Designing a minibinder for UPF0342 protein EQG49_10970

The target was UPF0342 protein EQG49_10970, from Periweissella.

Target sequence: MVNIYDTANQLERDLRETDEYKALEEAFGTMKADQESYLVFKEFQNAQIEIQQLMSQGQAPDETKMKEWQEIAAKIEKYPLVQALMAHEQAMDVMMRDINAIVTKPMADLYKN

Starting binder sequence: QKTYREIAIEFFKKVEKIAKKKPSEKNKKKVKKFKKFLKKFMNNPAAARLAILLAEQLLKILQ

Structure prediction before any mutation:
């Protein structure tokens, strides 16, 4: 008898043991300990949330929003701890995309014709 | 390993390809606005990451 939720919970535990996750966790802790870096990181997170909200409403950002987002992204160039965190996030993004391709394969296979 | 800029360019190509398969004035306008934003967002890694997010959301709308 297969229990896919036990498998999913084991995957969660195994992910925590990867070098990629441990590096991300360390980079986040280091960045969060620097108050200015952490505030800039939160500004960038808010920009990401705003993009998701605006696009879910079917709207394109106006010139004012585009300028605001460009300024937040440019600000990160002054914060090496945020930059380091983002590099580790990129490594995790690659891993998560690979895992997603594996777990969605049964549905993808079913809908092939 | 690909950079955020390279990933953003790949997503932009997917957006253009899908919009050509489903042409409409609505989709043409959305792709045009998105292309304009991509050009402005490609100057650094953080900006490229925002561009990827915009592209992913636009792909959901076009499908």
């Amino acid at each position: 008898m297969v229990n896919i939720y036990d498998t999913a919970n084991q995957l969660e535990r195994d992910l925590r043991e990867t070098d990629e996750y441990k590096a991300l966790e360390e980079a986040f802790g280091t960045m969060k300990a620097d108050q200015e870096s952490y505030l800039v990181f939160k500004e960038f997170q808010n920009a990401q949330i705003e993009i998701q909200q605006l696009m879910s409403q079917g709207q394109a950002p106006d010139e004012t929003k585009m300028k605001e987002w460009q300024e937040i992204a440019a600000k990160i160039e002054k914060y090496p701890l945020v930059q380091a965190l983002m590099a580790h996030e990129q490594a995790m993004d690659v891993m998560m995309r690979d895992i997603n391709a594996i777990v969605t394969k049964p549905m993808a296979d079913l809908y092939k014709n | 390993q690909k950079t955020y800029r390279e990933i953003a360019i790949e997503f932009f190509k997917k957006v253009e390809k899908i919009a050509k398969k489903k042409p409409s004035e609505k989709n043409k306008k959305k792709v045009k606005k998105f292309k304009k934003f991509l050009k402005k967002f490609m100057n650094n890694p953080a900006a490229a990451r925002l561009a990827i997010l915009l592209a992913e959301q636009l792909l959901k709308i076009l499908q």

All structures were computer models, and the effects on binding were predicted from them rather than measured.

1. The first variant combined A46E and E56D in the binder's third helix, and the predicted effect was strongly negative. A46 had nestled among target F44, A73, I76 and M86, while E56 formed a salt bridge with target R97. The variant could not be placed reliably. A charge in that hydrophobic pocket was a plausible cause, though the shorter aspartate may also have mattered. The starting design remained the incumbent.

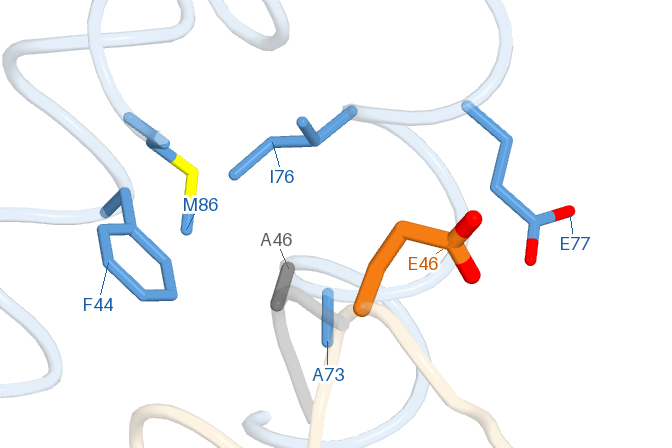
A46E is overlaid on the earlier design's pose, with the old side chain gray, the new one orange, and target F44, A73, I76, E77 and M86 blue. The close-ups each come from a single predicted structure, whose polar contacts are dashed; some don't hold up in repeat predictions, and the text doesn't count them.

2. R49Y, in the same helix, left predicted binding about the same and was not kept. Arginine had touched target F44 and M86 and paired with E89. Tyrosine lay against target F44 and Q48, and binder Y4 gained a backbone hydrogen bond to target Q90, perhaps offsetting the losses.

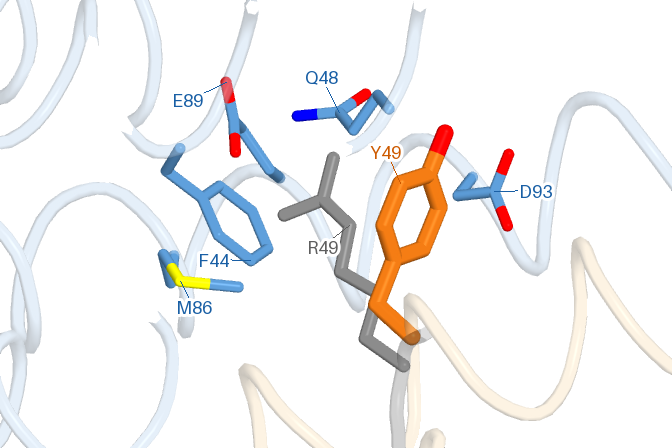
R49Y is shown with target F44, Q48, M86, E89 and D93.

3. With N44T in the loop before helix 3 and L53T within that helix, the modelled interface improved, giving a new incumbent. T44 still touched target E77 but lacked asparagine's hydrogen bond, while T53 kept target I51 and traded Q48 for Q52. Binder R49 switched its salt bridge from target E89 to D93, and helix 1 gained contacts with target Q90 and R97. Neither mutation could be credited alone.

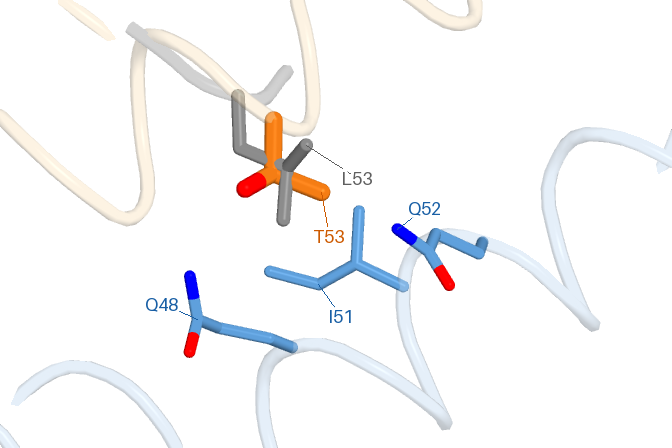
L53T appears beside target Q48, I51 and Q52.

4. The calculation was indifferent to F37M in helix 2, so the incumbent stayed. Phenylalanine had rested on target M66 and W69, and methionine reached M66 and P61, apparently an even exchange of hydrophobic contacts.

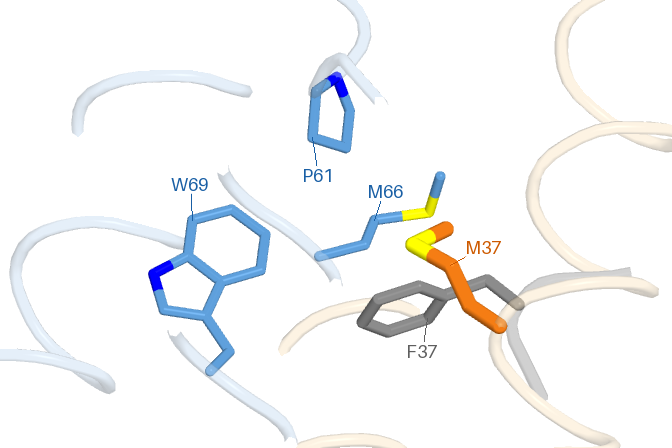
F37M is drawn with target P61, M66 and W69.

5. R49H was predicted to weaken binding and was dropped. Histidine stayed against target F44 and hydrogen-bonded to Q48, but gave up the salt bridge to D93. A shorter, mostly neutral side chain probably could not replace that charge pair.

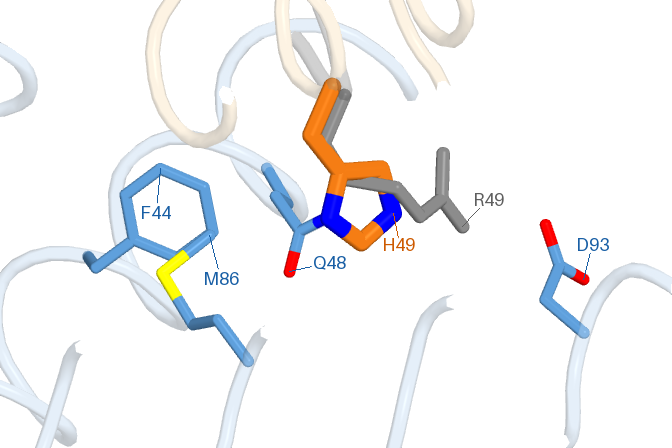
R49H is shown among target F44, Q48, M86 and D93.

6. F11V, in helix 1, was expected to help and was carried forward. Phenylalanine had leaned on target R97, which valine only grazed. The contacts did not explain the gain.

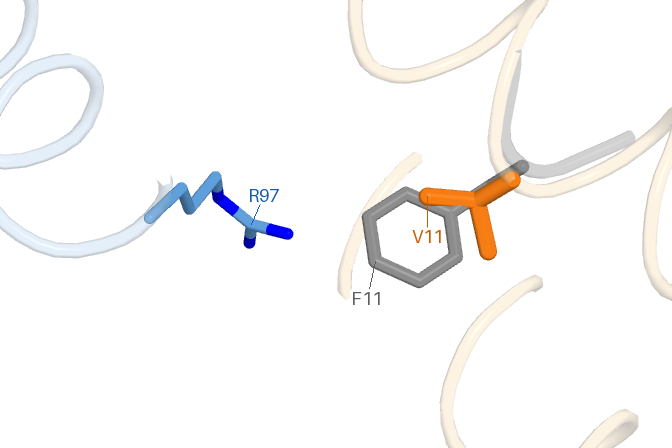
F11V appears with target R97.

7. I7L, also in helix 1, had an essentially neutral predicted effect and was not adopted. Both side chains lay against target R97, consistent with their similar size and hydrophobicity.

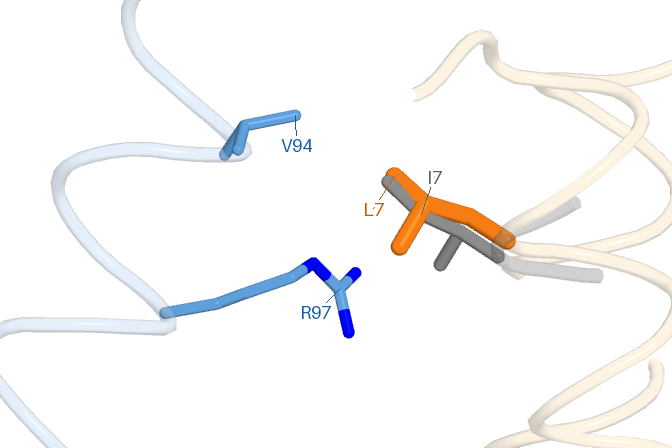
I7L is drawn near target V94 and R97.

8. F41Y in helix 2, together with E56I, was heavily disfavored by the calculation. Tyrosine kept the contact with target Q70 but lost W69, and isoleucine abolished the salt bridge to target R97. The binder's N-terminal region also lost contacts with target Q90, A91 and D93. New ones with target E89 and A47 evidently did not compensate, and either mutation could have been responsible.

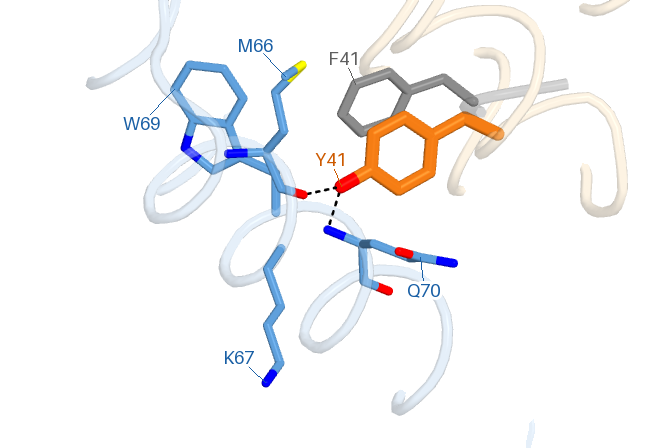
F41Y is shown with target M66, K67, W69 and Q70.

9. Pairing I7L with Q57L in helix 3 was expected to hurt considerably. L7 added target V94 to its R97 contact, and L57 added target I51 to Q52 and M55, while binder T53 lost target Q52. Because I7L alone had been neutral, Q57L or the combination was implicated. Leucine may have crowded its neighbors despite touching more of the target.

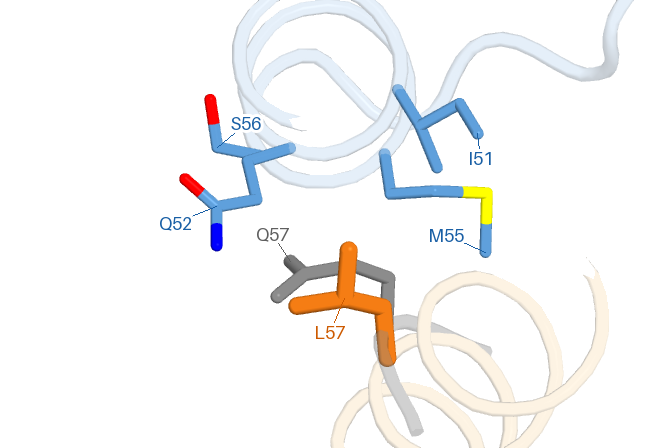
Q57L appears beside target I51, Q52, M55 and S56.

10. For N43I and A46L, the predicted effect was sharply negative, and no dependable binding arrangement emerged. The binder's loop residue N43 had made no consistent target contact, whereas A46 had been enclosed by target F44, A73, I76 and M86. Leucine probably overfilled that pocket, although an effect on the loop could not be excluded.

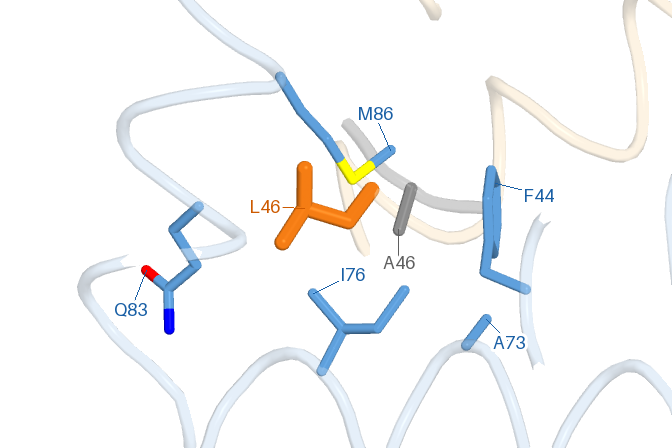
A46L is drawn among target F44, A73, I76, Q83 and M86.

11. L54M and I61Y, both in helix 3, were predicted to strengthen binding, and this variant became the incumbent. Methionine kept leucine's contacts with target I51 and M55 and extended to M66 and W69, as might suit a long, flexible hydrophobic chain. Position 61 shifted from target M55 to G58, and binder K40 and F41 gained backbone hydrogen bonds to target Q70. Each mutation's share was unresolved.

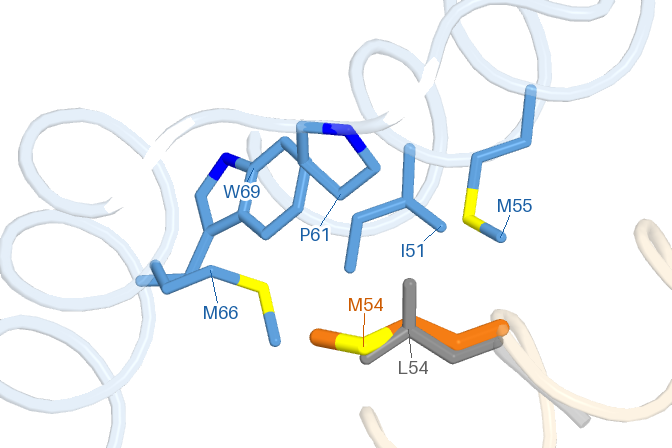
L54M is shown with target I51, M55, P61, M66 and W69.

12. The calculation strongly disfavored F41S with A46L, and the binder's placement became uncertain. Serine removed a ring that had rested on target M66, W69 and Q70, while leucine again brought bulk to alanine's pocket. Both plausibly contributed.

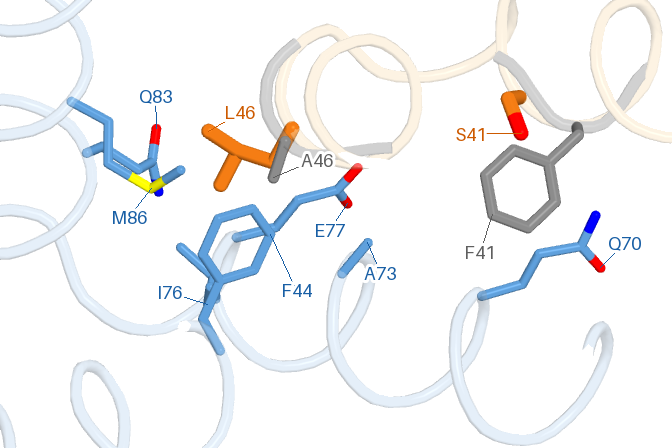
A46L and F41S appear with target F44, Q70, A73, I76, E77, Q83 and M86.

13. With T44I alone, the modelled interface deteriorated. Isoleucine still touched target E77, but binder K40 and F41 lost their backbone hydrogen bonds to target Q70, and F41 slipped off target W69. A larger, nonpolar loop residue may have displaced the end of helix 2.

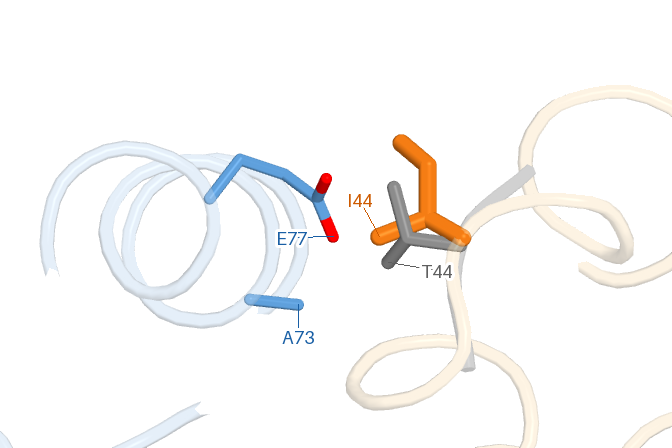
T44I is drawn beside target A73 and E77.

14. Q1Y and T53Y were predicted to weaken binding greatly. At the binder's N terminus, Y1 lost glutamine's contacts with target A91 and V94, and Y4 lost its hydrogen bonds to target Q90 and D93. Binder Y53 kept target I51 and Q52, adding Q48 and a hydrogen bond to Q52. The N-terminal losses seemed to outweigh such gains, whichever mutation caused them.

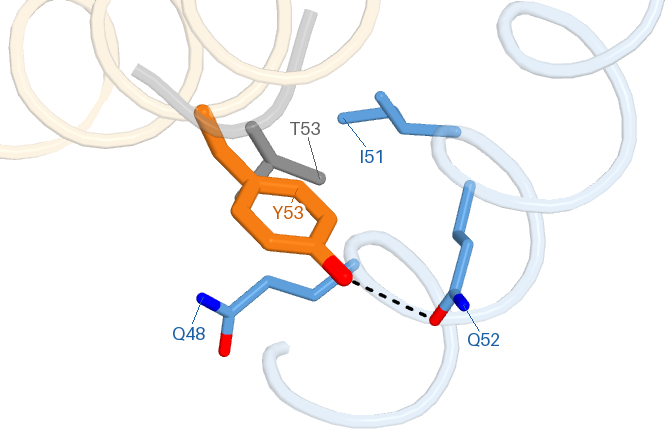
T53Y is shown with target Q48, I51 and Q52.

15. I7H with Q57S had a negative predicted effect. Histidine scarcely reached target R97, where isoleucine had rested, and serine retained target M55 but lost Q52. The backbone hydrogen bond to target Q90 passed from binder Y4 to K2, and Y4 let go of target D93, suggesting a less secure helix 1.

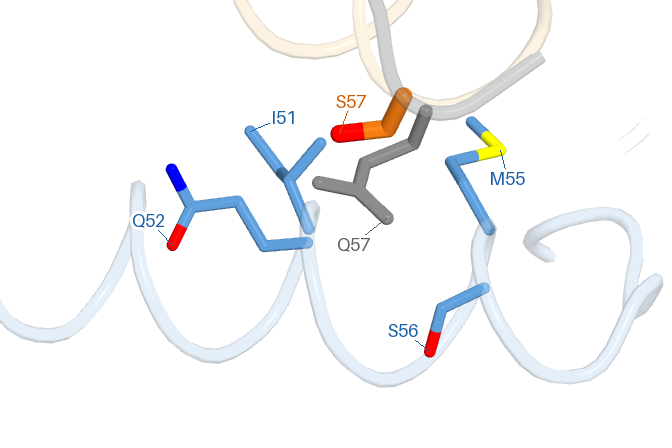
Q57S appears near target I51, Q52, M55 and S56.

16. F37D and Q57G were favored by the calculation, and both entered the incumbent. Aspartate kept the contact with target M66, while glycine largely withdrew from target Q52 and M55. Binder K33 gained a hydrogen bond to the backbone of target P61, and binder Y61 reached target S56 and Q57, although binder F41 lost its hydrogen bond to target Q70. Smaller side chains may have let neighboring residues settle against the target's loop.

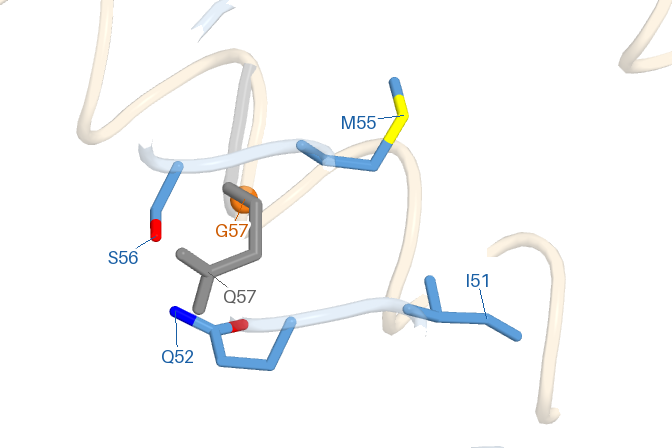
Q57G is drawn with target I51, Q52, M55 and S56.

17. The modelled interface deteriorated markedly with K2G and M54V. Glycine all but lost lysine's contact with target V94, and valine held target I51 and M55 without reaching M66 or W69. Binder K40 also lost its backbone hydrogen bond to target Q70. This fitted a need for length at position 54, though a looser N terminus could have contributed.

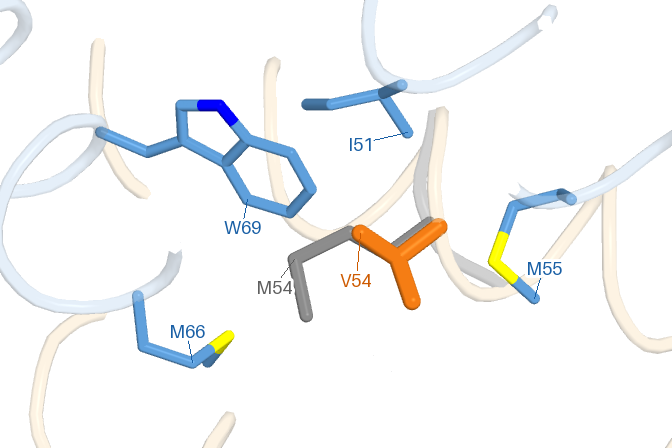
M54V is shown among target I51, M55, M66 and W69.

18. R49M with K60A, both in helix 3, was expected to hurt. Methionine preserved the contacts with target F44 and M86 but could not form the salt bridge to D93. Position 60 only brushed the target before and after, so the lost charge pair was the likelier cause.

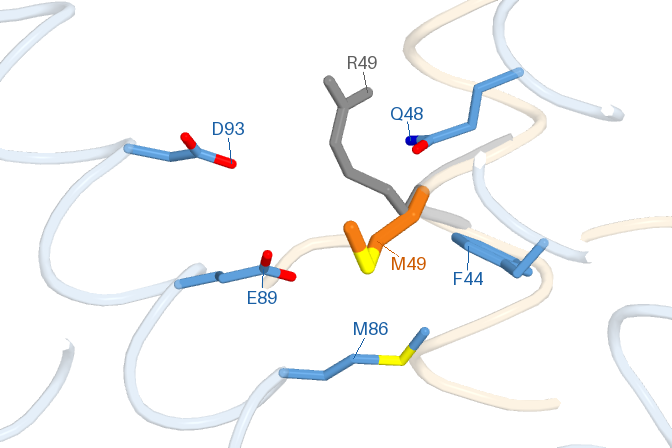
R49M appears with target F44, Q48, M86, E89 and D93.

19. I52G and K60H, in the same helix, were disfavored by the calculation. Glycine lost a marginal contact with target R97, and histidine settled against target S56. Binder R49 and T53 made new interactions with target Q48, but the salt bridge to target D93 disappeared. That loss, or glycine's tendency to destabilize helices, may have been responsible.

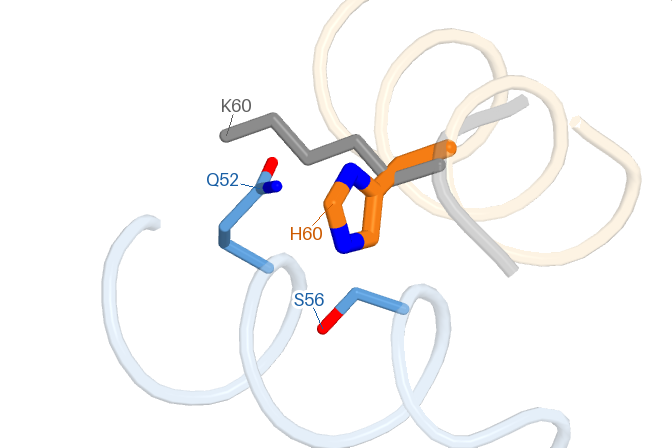
K60H is drawn beside target Q52 and S56.

The best design overall was variant 16, which carried F11V, F37D, N44T, L53T, L54M, Q57G and I61Y. It was predicted to bind far better than the starting design, and its interface was modelled with confidence.

Final binder sequence: QKTYREIAIEVFKKVEKIAKKKPSEKNKKKVKKFKKDLKKFMNTPAAARLAITMAEGLLKYLQ

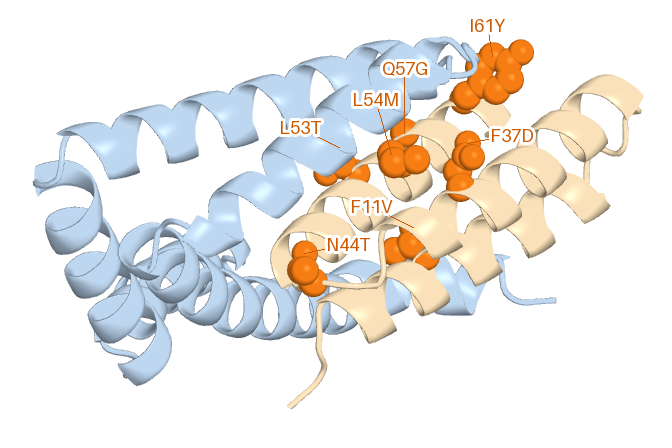
The final complex is shown with the target pale blue, the binder pale orange, and side chains that differ from the start as orange spheres.

The predictions favored a hydrophobic center with closely matched side-chain sizes. On the binder, that meant a tiny A46 in the pocket of target F44, A73, I76 and M86, an aromatic F41 against target M66, W69 and Q70, and an aliphatic L50 on target F44, I51 and W69. The binder's long, flexible M54 spanned target I51, M55, M66 and W69.

Around that center, the calculation favored polar anchors: binder R49 paired with target D93, binder E56 paired with target R97, and binder Y4 hydrogen-bonded to target Q90 and D93. It also preferred compact residues at binder positions 11, 37, 44, 53 and 57, with Y61 beside the target's loop, although among these gains only F11V was isolated.

The changes to avoid, by these predictions, were bulk or charge at binder position 46, loss of phenylalanine at 41, isoleucine at 44, tyrosine at 53, valine at 54, leucine at 57, and anything that released the polar anchors. Most of these warnings came from paired mutations and so remained inferences. Extra contact at a mutated site was no guarantee of a predicted gain, particularly when hydrogen bonds or salt bridges elsewhere were lost.